# Substitutions at the interface of a minibinder and a TfoX/Sxy family protein

## The starting interface

The target is a TfoX/Sxy family protein from an Actinomycetes bacterium, possibly a single domain of it, and the binder is a helical miniprotein of 82 residues. All structures and binding outcomes here are computer predictions, not measurements.

Target sequence: MTDEPEAYRRLVEALLASDPAVSEAQMMGMPSLKLGSKMFGGLTGGHLVLRIGRGRAGELIESGRAKPFDPSGRDRPMKDWAMFPEPDDDWLALAEEAKGQTL

Starting design: FKAVKILRKYFDNFLKNNKDDEDKVEMGILLLANDSFKFKKNEKKFIKDGIITKKESKELLKEFRKIMKRLLDRFEELKKRQ

Structure prediction before any mutation:
């Protein structure tokens, strides 16, 4: 049984339909999103993570809309990434922002 | 513990092949986090069901932390070089 949120499937389908440079991959059981060869998002441990840029990530974290992505659990967040633990209607818009920052 | 040895060998090889590629090191961090988060989510069940012991779980969590430190250290080194 997959743990993918329906909101994740919806954002993937929308991105694939609207942008031929977007692809999805399953890397060692992790769903991921690429623009060309560059990963900008995925489901890490069932949580949406997006490489959305440190400025925007900081805003989202400060406002409580996202959490820091701290893969070590020891206060070493990846500053360009933000984690979104709960499905939200704005995941597609956020994923579009992350894609737009992937140049 | 065989799971620790497998994980260590995989990421030793991953770093050997990708140490100068910032995007690949970044991807490696997310891949390891995915495995670590999934393991932590299921740890109590694995111990209850006898799949691993508490000692084995501690060894695996320690290895996750050790490898993650190596990946994060390398990622930060690569970002400095830009």
């Amino acid at each position: 049984m997959t743990d993918e949120p329906e909101a994740y499937r919806r954002l993937v389908e929308a991105l694939l339909a609207s942008d031929p440079a977007v692809s999805e991959a399953q890397m060692m059981g992790m769903p991921s999103l690429k623009l060309g060869s560059k990963m900008f998002g995925g489901l890490t441990g069932g949580h949406l993570v997006l490489r959305i840029g440190r400025g925007r990530a900081g805003e989202l974290i400060e406002s409580g809309r996202a959490k820091p992505f701290d893969p070590s659990g020891r206060d070493r967040p990846m500053k360009d990434w933000a984690m979104f633990p709960e499905p939200d209607d704005d995941w597609l818009a956020l994923a579009e922002e992350a894609k737009g920052q992937t140049l | 513990f065989k799971a620790v040895k497998i994980l260590r060998k995989y990421f030793d090889n991953f770093l050997k092949n990708n140490k100068d590629d910032e995007d690949k090191v970044e991807m490696g961090i997310l891949l390891l986090a995915n495995d670590s988060f999934k393991f932590k989510k299921n740890e109590k069940k694995f111990i209850k069901d006898g799949i691993i012991t508490k000692k084995e779980s501690k060894e695996l969590l320690k290895e996750f932390r050790k490898i993650m430190k190596r990946l994060l250290d390398r990622f930060e080194e690569l970002k400095k070089r830009q």

Target residues are labelled as such, and all others belong to the binder. Helix 2 lies across a methionine-rich surface, with L30 against target M30, M39, F69, M78 and W81, and L31 against target M27, M28 and M30. E26 forms a salt bridge with target R51. Helix 3 follows the target loop from P71 to D80, while helix 1 reaches target M28 through Y10.

Each candidate is built from the current lead, initially the starting design, and compared with it. Its substitutions are kept only if it becomes the lead.

## Helix 2 and the surrounding target loops

Following I29→K and K69→Q, predicted binding is greatly reduced. The candidate cannot be placed reliably on the target. I29 rests against target P71 and M78, whereas K69 only grazes target R76, so a charge at the nonpolar contact is the likelier cause.

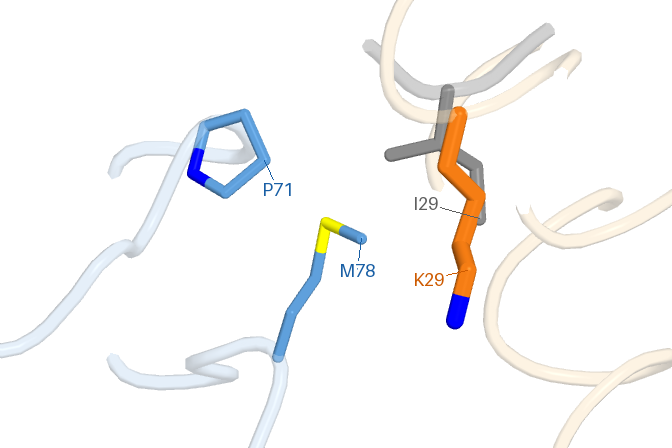
Close-up of I29→K beside target P71 and M78, with the old side chain gray, the new one orange and target residues blue. In every panel, a dashed line is a polar contact in that particular model; some don't hold up in repeat predictions, and the text doesn't count them.

The predicted outcome of D23→E and L31→Q is a loss. E23 preserves the salt bridge to target K38, but Q31 keeps only target M28 of the methionines that leucine covers. A polar amide probably suits this greasy patch poorly.

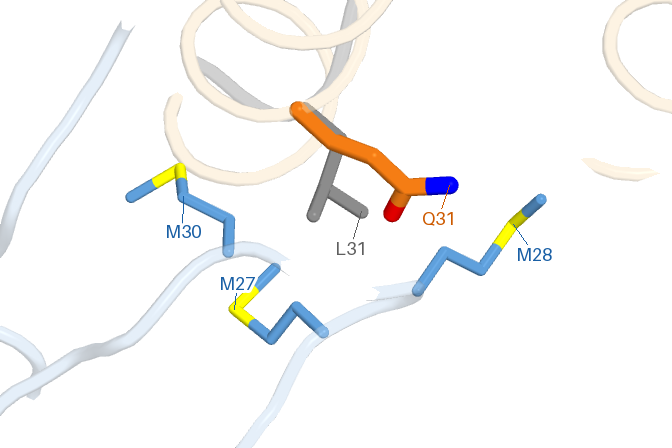
L31→Q with target M27, M28 and M30.

In the candidate with N18→F, A33→H and F37→W, the modelled hold on the target is stronger. Where alanine touches only target P71, H33 also reaches target F69 and hydrogen-bonds to target T44. W37 gives up those three residues and lies against target G45 and G46, while position 18 stays off the interface. The two rings appear to divide the surface productively, although neither is tested alone. This candidate becomes the lead.

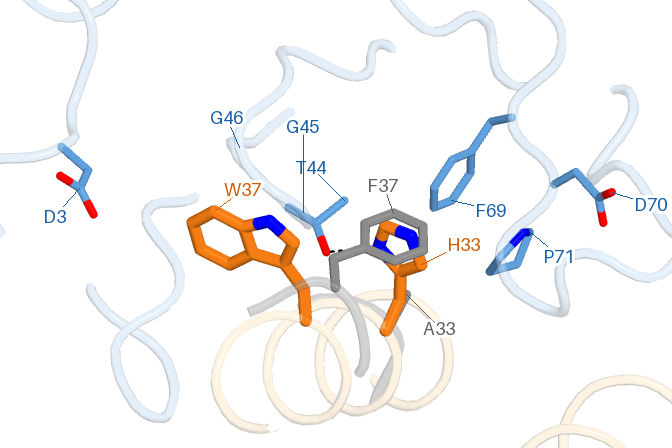
F37→W and A33→H with target T44, G45, G46, F69 and P71.

A candidate carrying N34→Y, D35→N and D73→L is predicted to bind about as tightly as the current lead. Y34 trades a hydrogen bond to the target G45 backbone for one to target G29 and adds contact with target P31. N35 bonds to the target M28 backbone, but L73 loses the salt bridge to target R76. Gains and losses may cancel, and the lead stands.

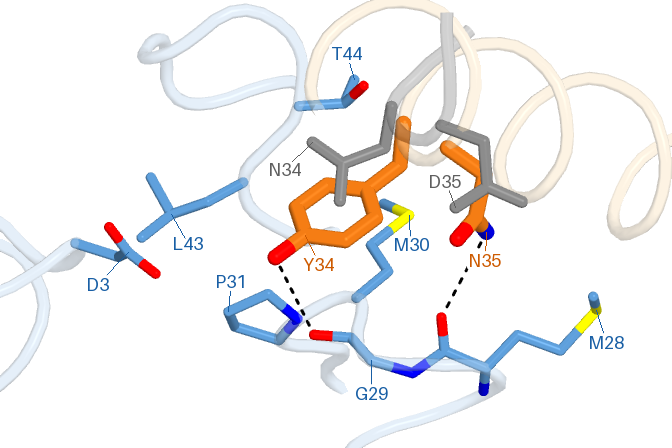
N34→Y and D35→N with target M28, G29, M30, P31 and T44.

## The charged rim and hydrophobic centre

Following Y10→E, E26→V and L72→D, computed binding is reduced. E10 leaves target M28, and V26 loses both the salt bridge to target R51 and a hydrogen bond to target W81. D72 pairs with target R74 and R76, but such exposed salt bridges seem insufficient compensation.

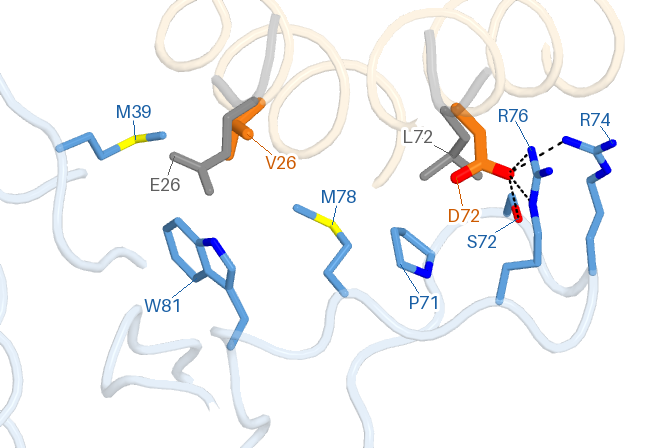
E26→V and L72→D with target S72, R74, R76, M78 and W81.

For E26→K with R65→H, the predicted outcome is a loss of engagement. H65 replaces a like-charge encounter with target R74 by a hydrogen bond, which should help. K26, however, puts a positive charge beside target R51, and this reversal probably dominates.

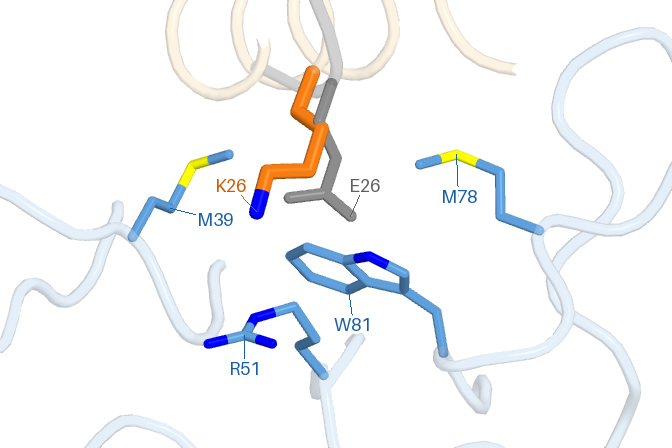
E26→K with target M39, R51, M78 and W81.

With L31→Y and M68→W, the binder's modelled hold is much weaker. Y31 meets the same methionines as leucine, W68 still lies against target P71 and S72, and M27 loses touch with target M27. The bulkier rings may fit badly, but the contacts do not explain so large a drop.

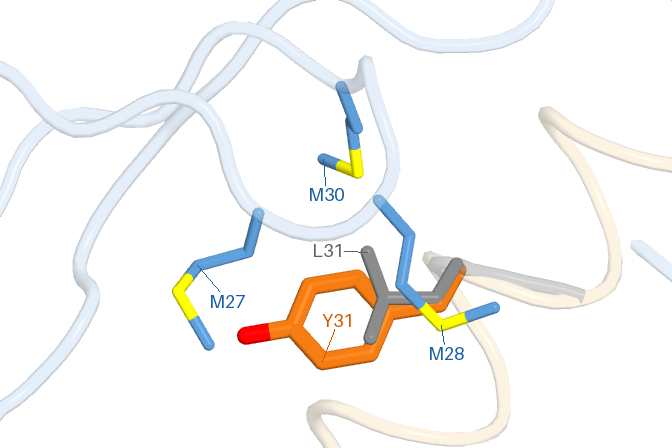
L31→Y with target M27, M28 and M30.

The candidate with L30→F and F75→I is expected to bind less tightly than the current lead. F30 retains leucine's neighbours and adds target T44, whereas I75 no longer reaches target M78. Either that lost contact or a poorer fit of the rigid ring at position 30 could be responsible.

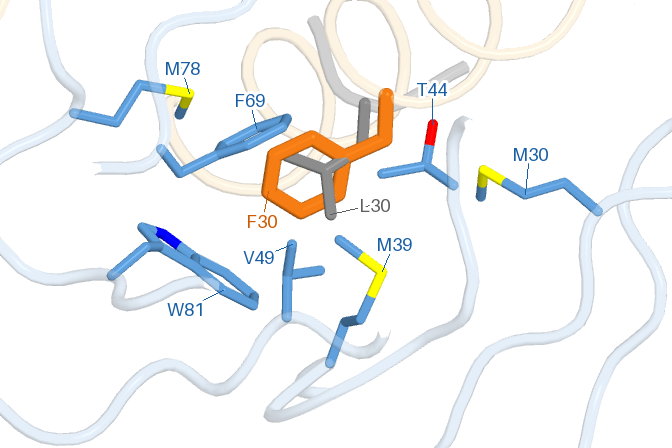
L30→F with target M30, M39, T44, F69, M78 and W81.

Following D23→Q and L31→F, predicted binding is essentially unaltered, so neither is kept. Q23 rests against target K38, giving up the salt bridge that D23 makes with target R51 in this lead. F31 covers the same methionines as leucine, suggesting that a nonpolar ring is acceptable here.

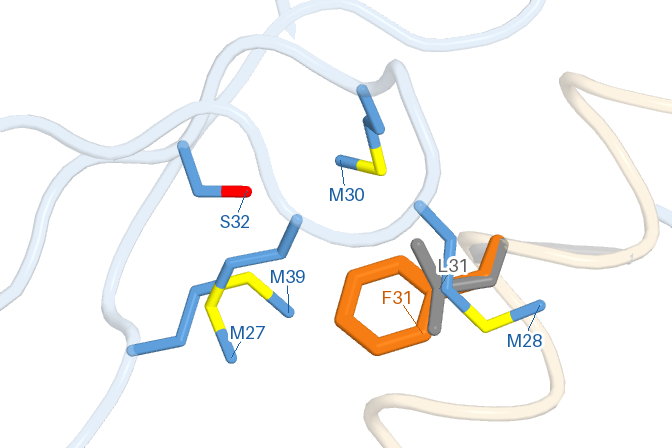
L31→F with target M27, M28, M30 and M39.

The computed outcome of E26→W, I29→L and K79→D is a large loss. W26 adds contact with target M39 but forfeits the polar bonds to target R51 and W81, and L29 no longer reaches target P71. D79 swaps partners, attracting target R54 while facing the like charge of target D80. The causes are not separable, but every candidate so far that lacks E26 fares worse.

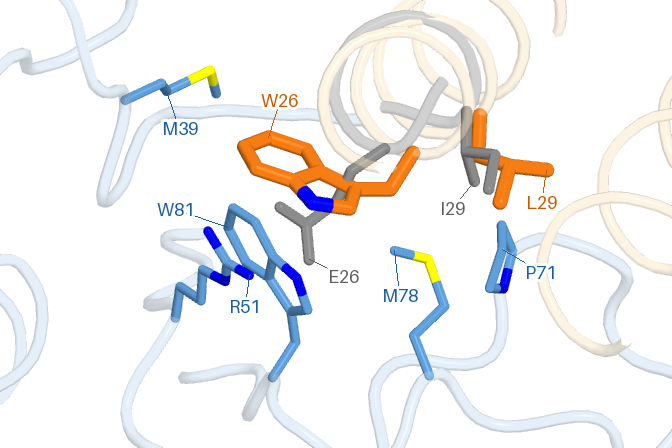
E26→W and I29→L with target M39, R51, P71, M78 and W81.

## The methionine surface and its flanks

In the candidate with M27→A and F75→Y, the predicted hold is stronger. A27 still touches target M27 and M39, Y75 stays against target M78, and L30 now extends to target V49. The smaller side chain at position 27 may let helix 2 settle more snugly. Both substitutions pass into the new lead.

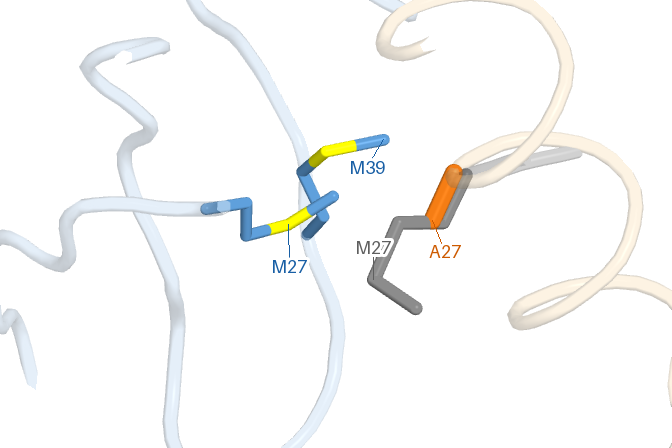
M27→A with target M27 and M39.

A candidate with L30→G and Y75→R is predicted to bind far less tightly than the current lead. No dependable bound arrangement emerges. Glycine removes the side chain at the hydrophobic centre and tends to destabilize helices, while arginine introduces charge where tyrosine meets target M78. Both could contribute.

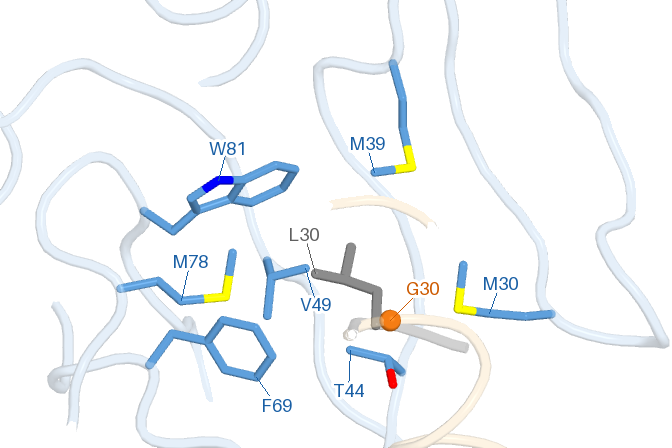
L30→G, overlaid on the earlier design's pose, with target M30, M39, V49, F69, M78 and W81.

Following L30→Q and L72→S, modelled binding is sharply reduced. Q30 loses target M39, V49 and M78, and H33 loses its hydrogen bond to target T44. S72 lacks leucine's contacts with target P71 and R76. Polar groups thus replace nonpolar packing on both helices, and burying an amide at position 30 is probably especially costly.

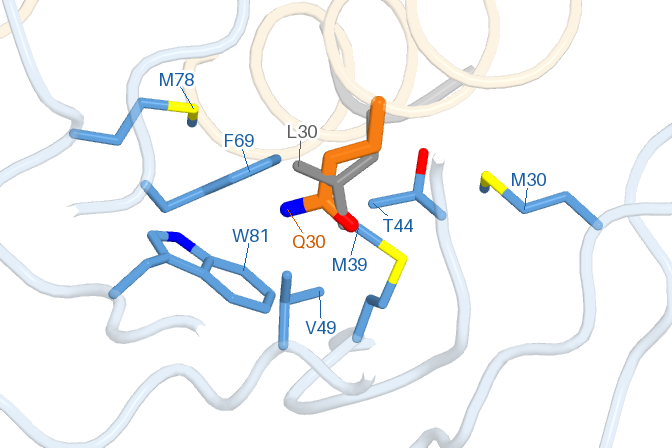
L30→Q with target M30, M39, V49, F69, M78 and W81.

For L31→Y, W37→T and D73→E, the expected outcome is a loss. Y31 matches leucine's contacts with target M27 and M28, but T37 touches target G45 without reaching G46. E73, despite keeping the charge, fails to form the salt bridge to target R76, and L72 also loses that residue. Weakening at both flanks is a plausible cause.

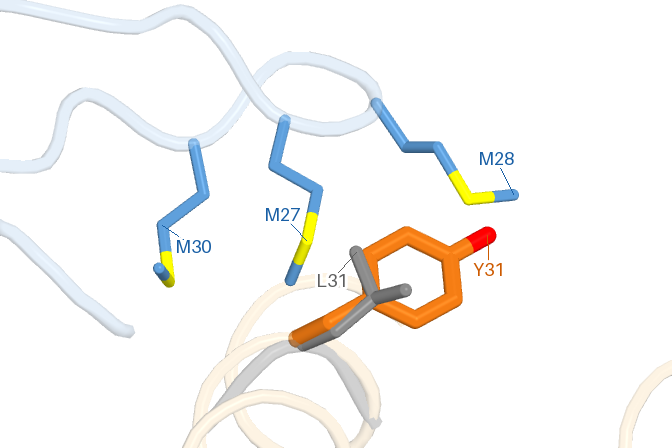
L31→Y with target M27, M28 and M30.

With L30→I, W37→F and K38→V, the computed hold is weaker. I30 misses target V49 and M78, F37 misses target G46, and V38 gives up lysine's marginal contact with target M28 and G29. Isoleucine is as hydrophobic as leucine, so shape may matter at the centre, though the smaller ring at position 37 could also account for the result.

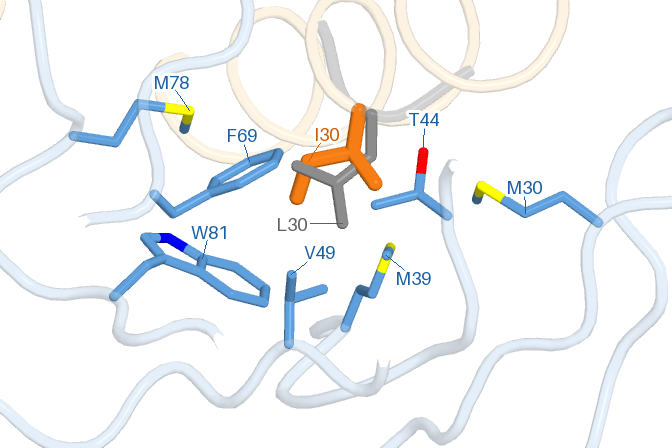
L30→I with target M30, M39, V49, F69, M78 and W81.

The candidate with N34→G, D73→E and K79→Q is predicted to bind much less tightly than the current lead. G34 keeps its backbone hydrogen bond to target T44 but loses the packing against target M30 and T44 and the bond to target G45. E73 again misses the salt bridge to target R76, and Q79 replaces the one to target D80 with hydrogen bonds to target R54 and D80. The missing side chain at position 34, with glycine's flexibility, may account for much of the drop.

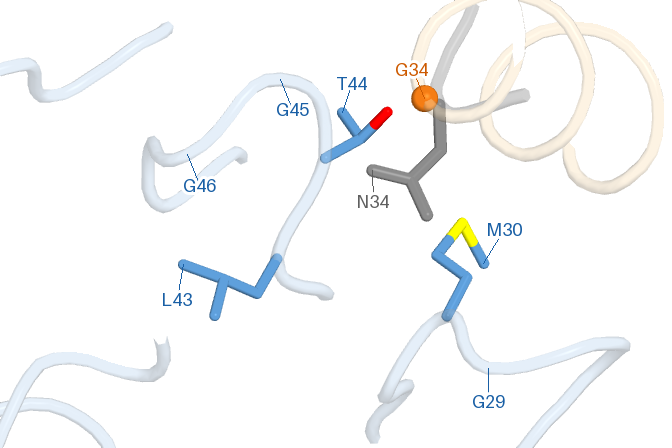
N34→G with target G29, M30, T44 and G45.

## The edges of the interface

Following L31→F, W37→F and D73→M, predicted binding is reduced. F31 shifts from target M28 to M30 while keeping target M27, F37 again falls short of target G46, and M73 cannot form a salt bridge with target R76. Since F31 and the loss of D73 each appear in earlier neutral candidates, suspicion falls on removing the tryptophan, whose broad ring suits flat, glycine-exposed backbone.

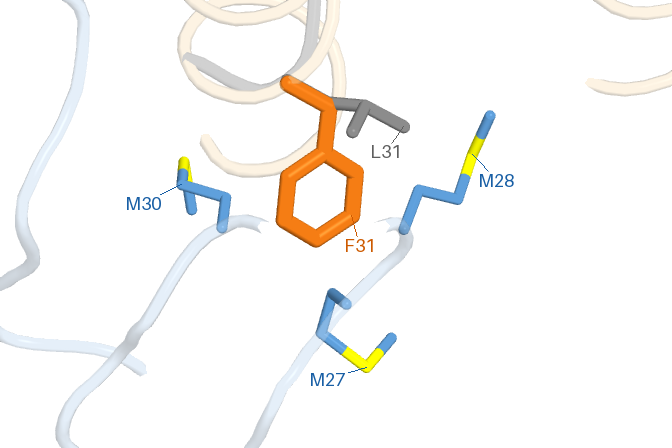
L31→F with target M27, M28 and M30.

The modelled outcome of L31→I and Y75→F is no appreciable change, and the lead is retained. I31 adds target M30 to leucine's contacts, and F75 meets target M78 just as tyrosine does. The hydroxyl appears dispensable, which points to A27 as the source of the earlier gain without proving it.

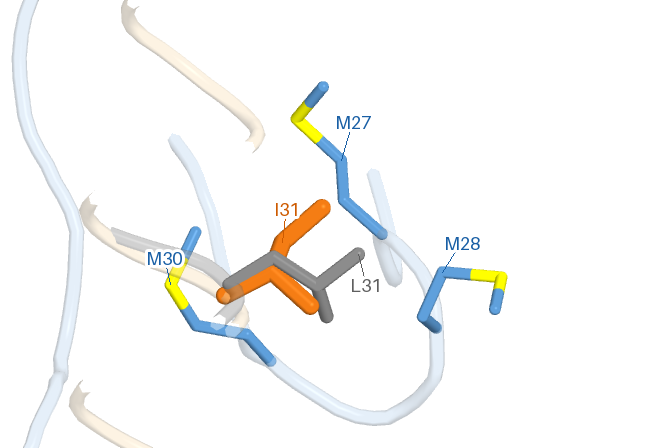
L31→I with target M27, M28 and M30.

In the candidate with F1→G and D23→S, the predicted hold is stronger. Position 1 has no lasting contact in either form. S23 only skims target S37, K38 and M39, giving up aspartate's salt bridge to target R51. E22 takes over that pairing, and E26 now rests against target R51 as well. A small neutral residue may let these glutamates engage better, although an effect of G1 cannot be excluded. This candidate becomes the lead.

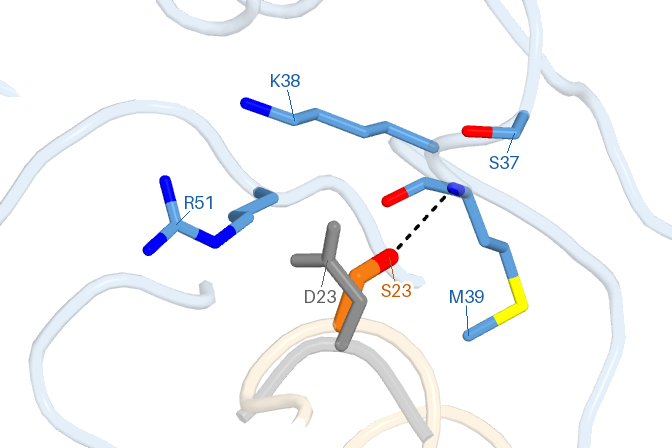
D23→S with target S37, K38, M39 and R51.

## The resulting design

The best design carries F1→G, N18→F, D23→S, M27→A, A33→H, F37→W and F75→Y. It is predicted to bind far better than the starting design, and its interface is modelled with confidence.

Final design: GKAVKILRKYFDNFLKNFKDDESKVEAGILLLHNDSWKFKKNEKKFIKDGIITKKESKELLKEFRKIMKRLLDRYEELKKRQ

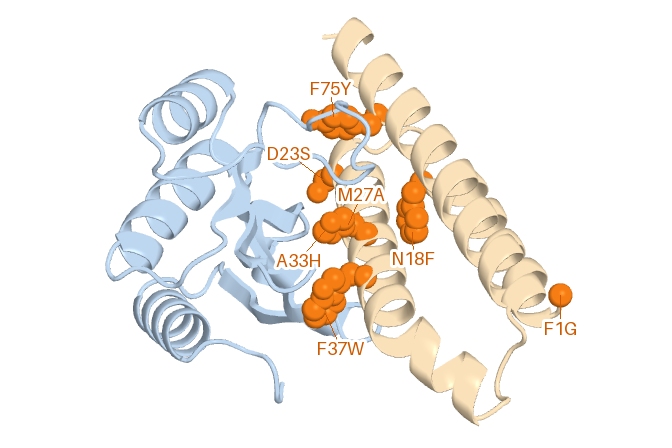
The final complex, with the target pale blue, the binder pale orange and side chains that differ from the start as orange spheres.

## What the target wants from a binder

The predictions favor a helix anchored by L30 among target M30, M39, V49, F69, M78 and W81. Every candidate that replaces this leucine fares worse, although each also changes other positions. Around it, they favor I29 against target P71 and M78, a small residue at position 27, and leucine, isoleucine or possibly phenylalanine at position 31. Position 75 accepts either phenylalanine or tyrosine against target M78.

At the target T44–G46 turn, the favored arrangement combines H33 for hydrogen bonding and packing, a side chain at position 34 that does both, and the broad ring of W37. At the charged rim, it has E26 bonded to target R51 and W81, supported by E22 and a small neutral residue at position 23. Helix 3 keeps L72 and D73 at target R76, and K79 at target D80.

The predictions argue against polar or charged residues on the methionine surface, glycine at position 30 or 34, and replacement of E26 or W37. Tyrosine at position 31 and glutamate at position 73 appear only in weaker candidates, and added bulk or new salt bridges do not by themselves ensure better predicted binding.